User: The target is a DUF1902 domain-containing protein from Burkholderiales: MYRVGFPGWKLAAKLGVPVRLRVYIAQDLESNVYVAQSPDLEGLVLEGQTLEEIKNEALSCSKILLEIALNKSAPETQTDFIWHTVQQASA

The starting nanobody is: QVQLQESGGGLVQAGGSLRLSCAASGSISSIRIDGWYRQAPGKEREFVAAITSGGGTIYADSVKGRFTISRDNAKNTVYLQMNSLKPEDTAVYYCAVYGHDGTIEKYWGQGTQVTVSS

A model of the two together, with the target as the first chain:
């Protein structure tokens, strides 16, 4: 599988090579919501109320964002969920 | 189930600005990504901008730095602020909403004409 964001990833994906991306999930302690973001796919910034919701949203939205980036249907895609602890400063 | 109504298009001189609006109604709790597309005469529809549930934005390279997408959740309205307009921005602008009520569905508005004169 080719990693989204590596040099040439769009060409590989347009040729049908399966791709993979990382999605980091954290819980915002101040607002008590889940936040998802990807270092690999531009624009993937999501919020959800439950872990199940944010995972499902990430799967759907990554497909949509990949189709936008590629201007065609995305190839087979693997999403690697990574639990990332984020310490927020008190405001 | 989702109805989209675009507004704010019109005729403007090069270098000018316009703000497009897209009001969404219907079963909108499933809306996760809002976007703008455009189609010029004789060309295929092209992506312009999108905004996600968490406020992530992406732009086509041709509009980066000139266009800004935003959303007002209280009004269920998405905006496209278009600055430094060029004649090549002339097109019908369509708003699009991607929902996921168990399936991914794309909804389109009827479009609004933007014409940029030189």
């Amino acid at each position: 599988m080719y990693r989204v964001g590596f040099p040439g990833w769009k060409l590989a994906a347009k040729l049908g090579v399966p791709v993979r991306l990382r999605v980091y999930i954290a819980q915002d302690l101040e607002s008590n919501v889940y936040v998802a973001q990807s270092p690999d796919l531009e624009g993937l910034v999501l919020e959800g109320q439950t872990l199940e919701e944010i995972k499902n949203e990430a799967l759907s939205c990554s497909k949509i964002l990949l189709e936008i980036a590629l201007n065609k249907s995305a190839p087979e895609t693997q999403t690697d969920f990574i639990w990332h602890t984020v310490q927020q400063a008190s405001a | 189930q989702v109805q989209l109504q675009e507004s704010g298009g019109g005729l403007v001189q090069a270098g000018g600005s316009l703000r497009l609006s897209c009001a969404a109604s219907g079963s909108i709790s499933s809306i996760r990504i809002d976007g703008w597309y455009r189609q010029a005469p004789g060309k295929e529809r092209e992506f312009v901008a999108a905004i996600t549930s968490g406020g992530g934005t992406i732009y086509a390279d041709s509009v980066k730095g000139r266009f800004t997408i935003s959303r007002d959740n209280a009004k269920n309205t998405v905006y496209l602020q278009m600055n430094s307009l060029k004649p090549e921005d002339t097109a019908v602008y369509y708003c699009a909403v991607y929902g996921h009520d168990g399936t991914i569905e794309k909804y389109w508005g009827q479009g609004t004409q933007v014409t940029v004169s030189s």

How does it sit on the target?

Expert: Every structure and binding effect here is a prediction from computer-modelled interfaces, not a measurement. Numbering runs sequentially along each chain.

The nanobody covers a target helix and a neighbouring strand. On the helix, CDR1's I33 meets target C61, I64 and L65, CDR3's Y98 and I104 lean on I64, and H100 hydrogen-bonds to S60. Framework F47 and CDR2's I58 cover target I68. Along the strand, CDR2's T52 and G54 hydrogen-bond to the backbone of target V45, and S53 to that of E47.

User: What does G54V+Y98D do?

Expert: Predicted affinity falls sharply, and no reliable pose emerges. Valine may distort the backbone with which G54 bonds to target V45, while aspartate puts a charge where Y98 meets the nonpolar target I64. Either could be responsible.

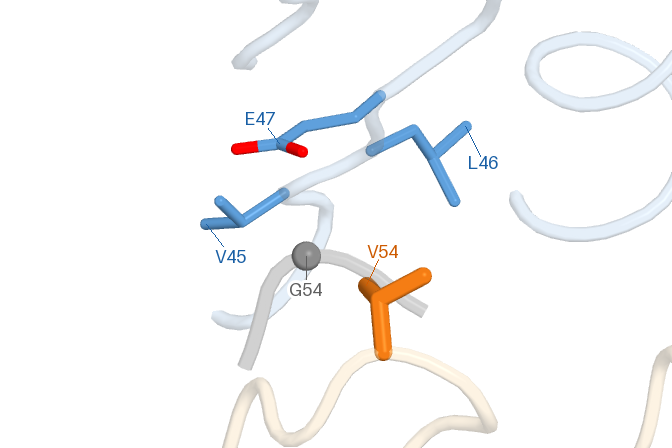
G54V beside target V45, L46 and E47, with the old side chain gray, the new one orange and target residues blue. Dashes in these pictures mark polar contacts in a single prediction; the text counts only contacts that most of the models share.

User: And T52W+H100K?

Expert: This variant is predicted to weaken binding greatly, and its placement is uncertain. Tryptophan lacks the hydroxyl T52 can offer the target's V45 backbone, and lysine may be a poor replacement for H100 against target S60.

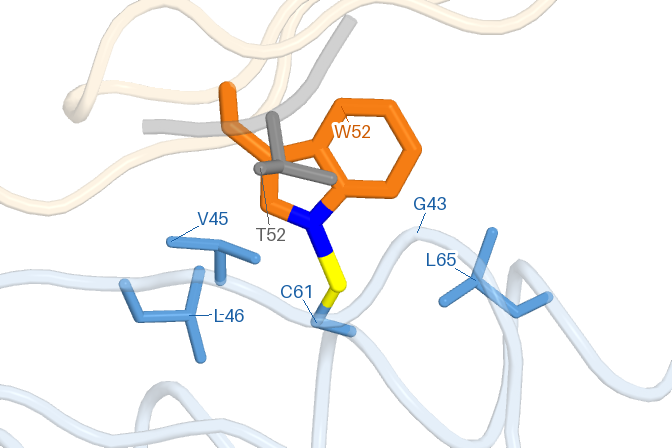
T52W with target G43, V45, L46, C61 and L65.

User: What about Y98W+H100D?

Expert: Predicted affinity rises, making this the best design so far. Y98 reaches target I64, whereas the larger W98 spans I64 and I68, plausibly burying more nonpolar surface. D100 keeps the hydrogen bond to target S60, with less packing than histidine. The two contributions cannot be separated.

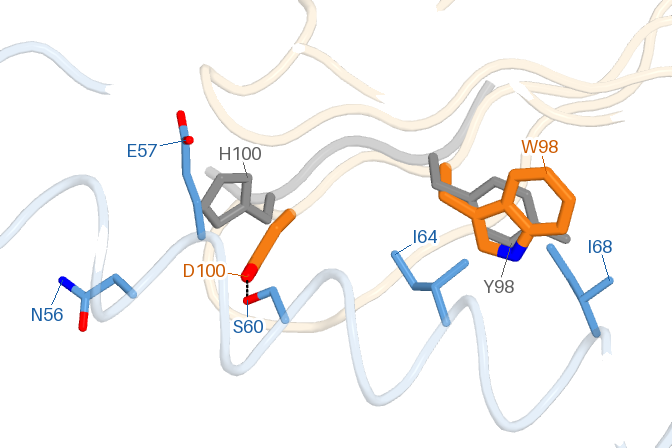
Y98W+H100D with target N56, E57, S60, I64 and I68.

User: How does I33V+S53R do on top of that?

Expert: It is predicted to be beneficial, and both substitutions carry forward. The contacts do not explain why: V33 keeps target I64 but gives up C61 and L65, and R53 loses serine's bond to the target's E47 backbone without finding a stable partner. Arginine might suit the acidic surroundings, but that is conjecture.

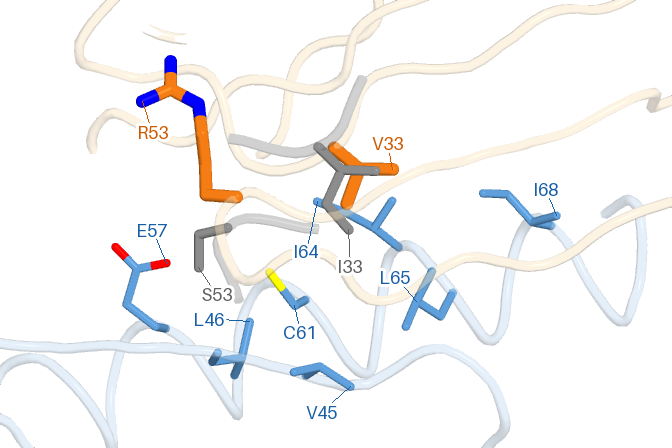
I33V+S53R with target V45, L46, E57, C61, I64, L65 and I68.

User: What happens with D100E+I104R?

Expert: Predicted affinity is much lower. I104 lies against target K63 and I64, while R104 holds no lasting contact, perhaps because a positive charge suits neither neighbour. E100 bonds to target S60 through a backbone interaction, without aspartate's packing. The binder's G54 also loses its bond to target V45.

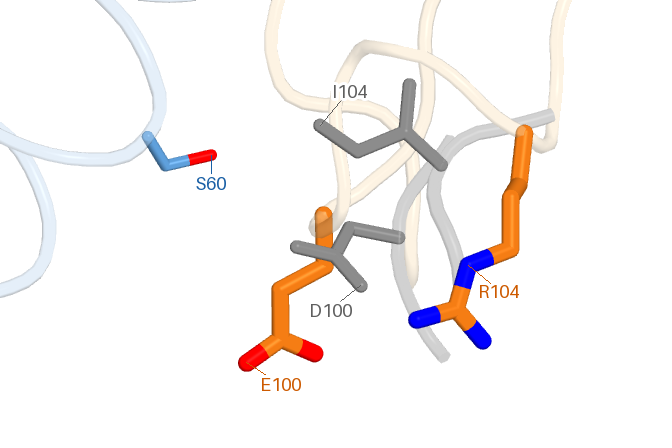
D100E+I104R near target S60, with the old binder laid onto the new pose.

User: And R32T+G56T?

Expert: The pair is predicted to be strongly deleterious, with no dependable pose. CDR1's R32 stretches across target E57, C61 and I64, which threonine is probably too short to do. G56 only grazes target G43 and V45, but its turn may need glycine's flexibility.

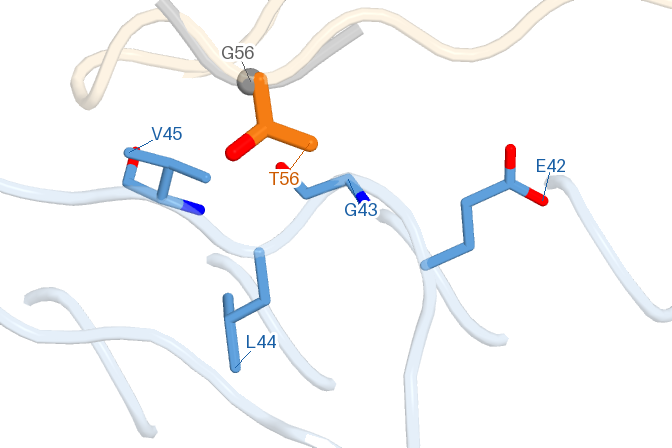
G56T near target E42, G43, L44 and V45, with the variant laid onto the earlier design's pose.

User: What does D34M+E105N change?

Expert: It is predicted to strengthen binding and becomes the best design so far. Neither position, in CDR1 and CDR3 respectively, holds a steady target contact before or after. The binder's R32 trades target C61 for S60, and G54 loses its bond to target V45, which hardly explains the gain. Removing two negative charges may help against a glutamate-rich site, or the loops may settle differently.

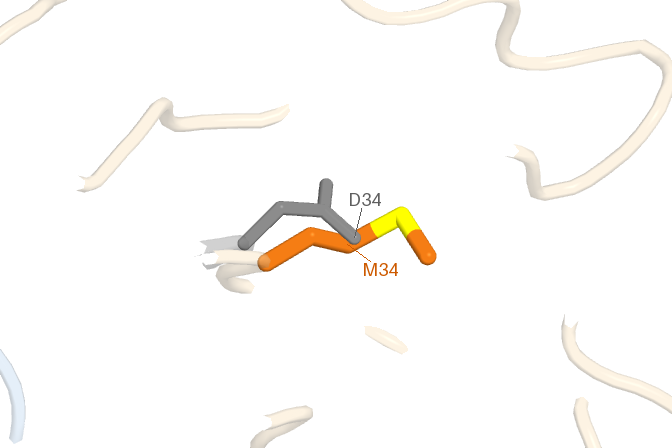
D34M, with no target residue close enough to be drawn.

User: How does R53Y+G54K fare?

Expert: Predicted affinity drops steeply. K54 rests against target L46 and E47, which glycine only brushes, but Y53 finds no stable partner where R53 lies near target E53 and E57. The binder's T52 moves from target L46 to L65, and R32 loses target S60. The new contacts seem to come at the cost of the surrounding fit.

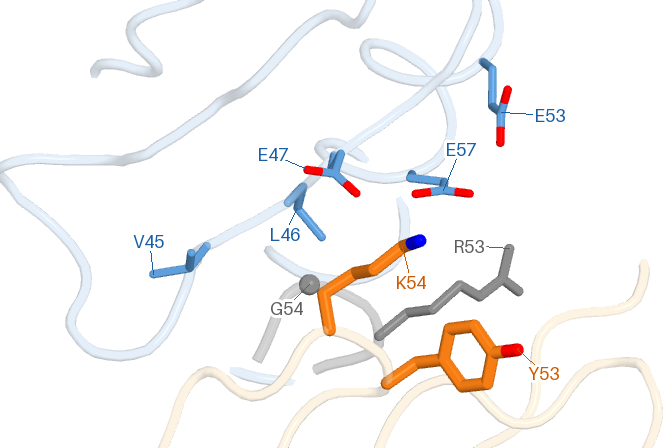
R53Y+G54K with target V45, L46, E47, E53 and E57.

User: What about I58K+W98Y?

Expert: Binding is predicted to weaken greatly, and the pose shifts. Residue 58 leaves target E42 and I68 for V45. Residue 98 leaves target I64, I68 and a hydrogen bond to E67 for L46 and C61. The salt bridge between binder K106 and target E67 also breaks. Both original residues cover target I68, so that nonpolar patch probably helps position the nanobody.

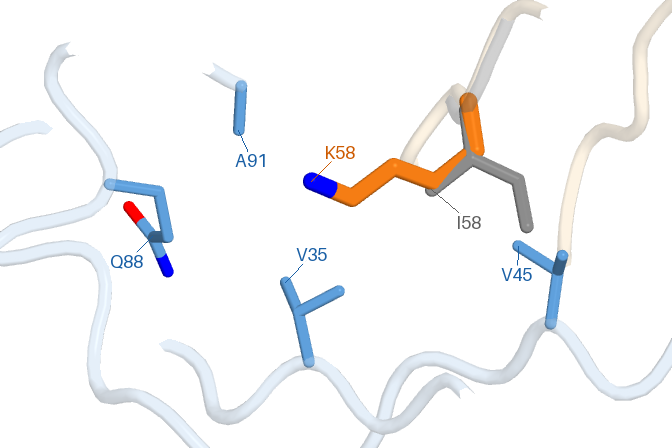
I58K with target V35, V45, Q88 and A91, with the old binder laid onto the new pose.

User: And R32L+V33P?

Expert: Predicted affinity is far lower, and the model cannot place the binder with confidence. R32 now forms a salt bridge with target E57 and lies along S60 and I64, and leucine cannot supply that charge. Proline may bend CDR1 where V33 touches target I64.

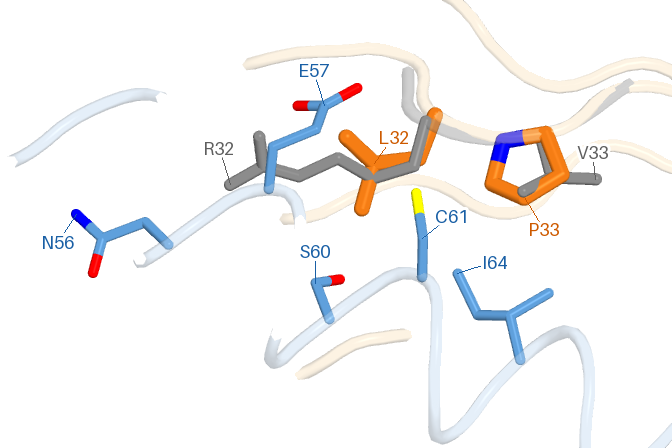
R32L+V33P near target N56, E57, S60, C61 and I64, with the variant laid onto the earlier design's pose.

User: What does A50I+T52Y do?

Expert: It is predicted to be highly deleterious, leaving no trustworthy pose. A50 just reaches target I68, while T52 bonds to the target's V45 backbone and nestles against L46. Enlarging both may overfill the space between CDR2 and the target.

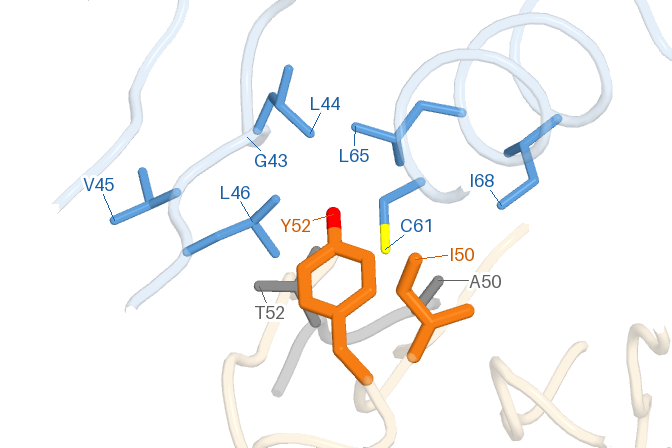
A50I+T52Y with target G43, L44, V45, L46, C61, L65 and I68.

User: How about G54W+W98Y?

Expert: Predicted affinity falls, though not steeply. Y98 still contacts target I64, E67 and I68, but lacks tryptophan's hydrogen bond to E67. W54 gains packing against target L46 and E47, while the binder's T52 loses both L46 and its bond to V45. Since tyrosine stays on the helix here, W98Y alone need not cause the shift seen with I58K+W98Y.

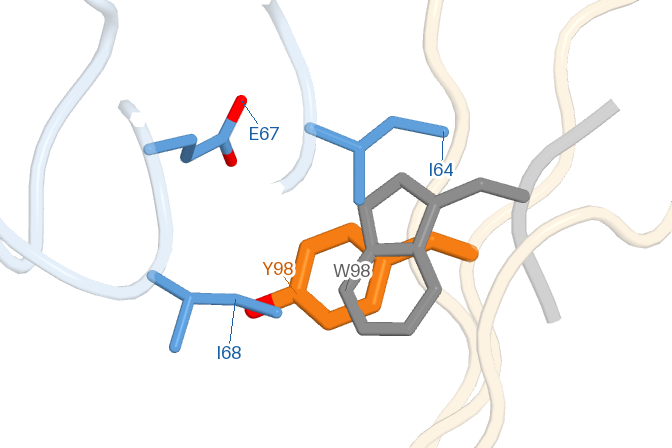
W98Y with target I64, E67 and I68.

User: And G54L+W98M?

Expert: This one is predicted to weaken binding severely, and no convincing pose forms. Methionine lacks both the broad ring W98 lays over target I64 and I68 and its hydrogen-bond donor for E67. Leucine may disturb CDR2 beside the target strand, although bulk alone is an unlikely explanation, since the variant with the larger W54 keeps a pose.

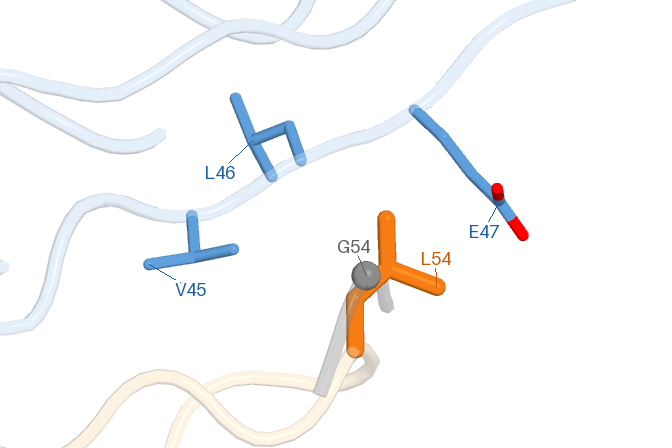
G54L beside target V45, L46 and E47.

User: What happens with G55A+D100N?

Expert: There is a large fall in predicted affinity. A55 skims target V45 as glycine does, and N100 keeps the hydrogen bond to target S60 but not the packing. Binder K64 gains a salt bridge to target E42, while K106 loses its bridge to E67 and R32 leaves S60. A stiffer CDR2 turn or the missing charge may tilt the interface.

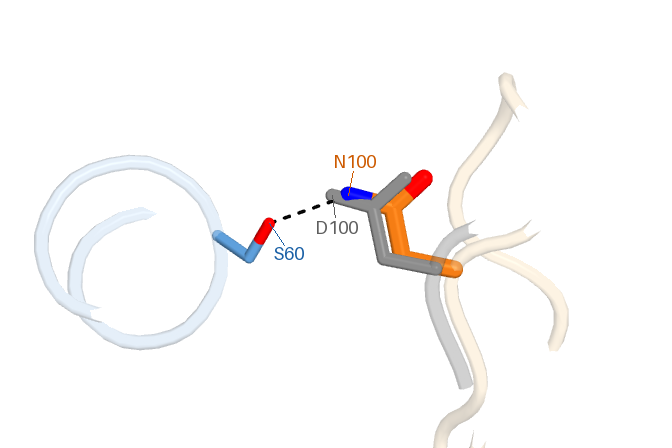
D100N beside target S60.

User: What about V33W+D100A?

Expert: Predicted affinity is much lower, with no reliable placement. Tryptophan may be too large for V33's spot against target I64, and alanine has no side-chain group to continue D100's hydrogen bond to target S60.

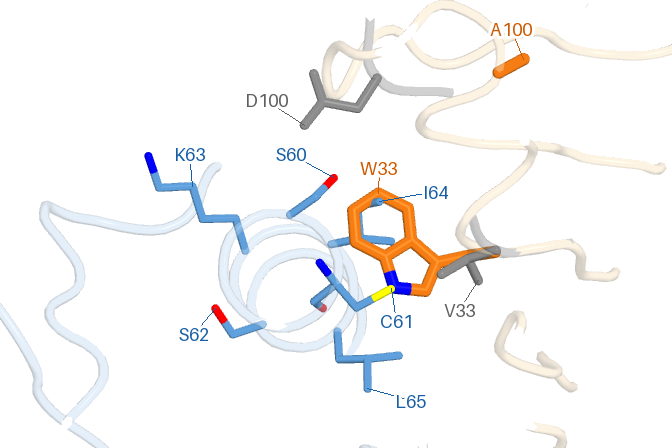
V33W+D100A near target S60, C61, S62, K63, I64 and L65, with the variant laid onto the earlier design's pose.

User: And A50F+G56M?

Expert: The combination is predicted to be very deleterious, and the pose is unresolved. A50 makes only glancing contact with target I68, as G56 does with G43 and V45. Such light contact need not mean spare room, and these small residues may be what lets CDR2 approach closely.

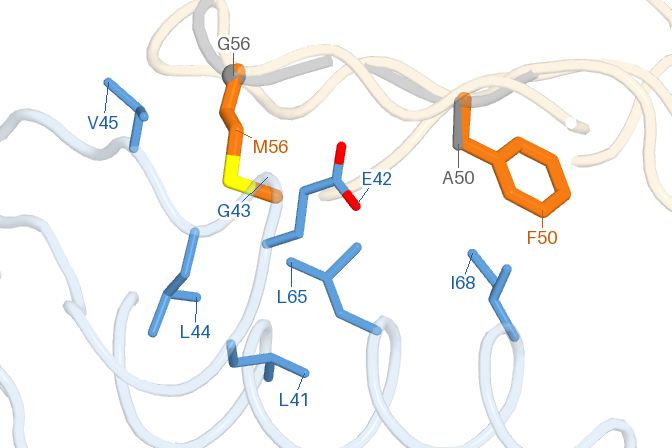
A50F+G56M near target L41, E42, G43, L44, V45, L65 and I68, with the variant laid onto the earlier design's pose.

User: What does T52S+D100V do?

Expert: Predicted affinity falls a long way, without a credible pose. Serine keeps a hydroxyl for the target's V45 backbone but drops the methyl group that probably helps T52 fit against L46. Valine's side chain cannot hydrogen-bond to target S60. Either loss could account for the result.

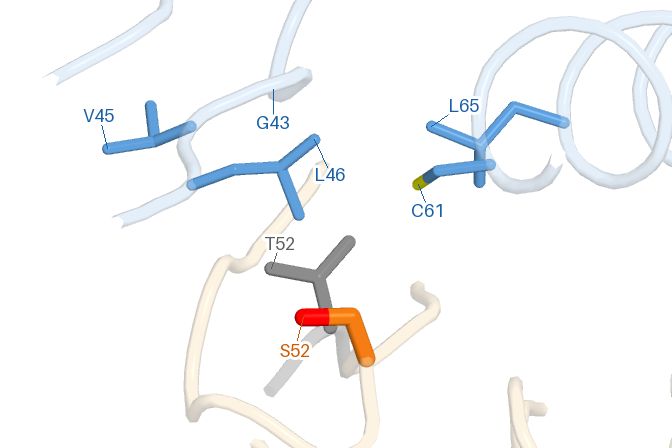
T52S with target G43, V45, L46, C61 and L65.

User: Which design is best overall, and what does this target want?

Expert: The best carries I33V+D34M+S53R+Y98W+H100D+E105N. Its predicted affinity is far higher than the starting design's, and its modelled interface is confident.

Its sequence is: QVQLQESGGGLVQAGGSLRLSCAASGSISSIRVMGWYRQAPGKEREFVAAITRGGGTIYADSVKGRFTISRDNAKNTVYLQMNSLKPEDTAVYYCAVWGDDGTINKYWGQGTQVTVSS

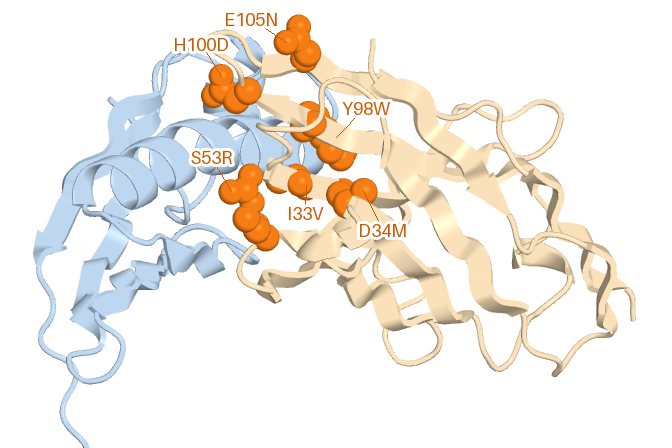
The final complex, with the target pale blue, the binder pale orange and side chains that differ from the start as orange spheres.

Because every variant changes two positions, preferences for single residues are inferences. The predictions favor nonpolar cover for target I64 and I68, supplied by binder V33, F47, I58, I104 and W98, whose ring spans both and also hydrogen-bonds to target E67. Around that patch they favor positive side chains facing glutamates, with binder R32 on target E57 and K106 on E67, and a short polar acceptor, D100, on target S60. At the target strand they favor the compact T52, which bonds to the V45 backbone and fits against L46. Away from direct contact, they favor M34 and N105 together over the acidic originals.

The predictions disfavor replacing the binder's glycines at 54, 55 and 56, adding bulk at 33, 50 or 52, putting charges at 58, 98 or 104, and giving up R32's charge or the polar side chain at 100.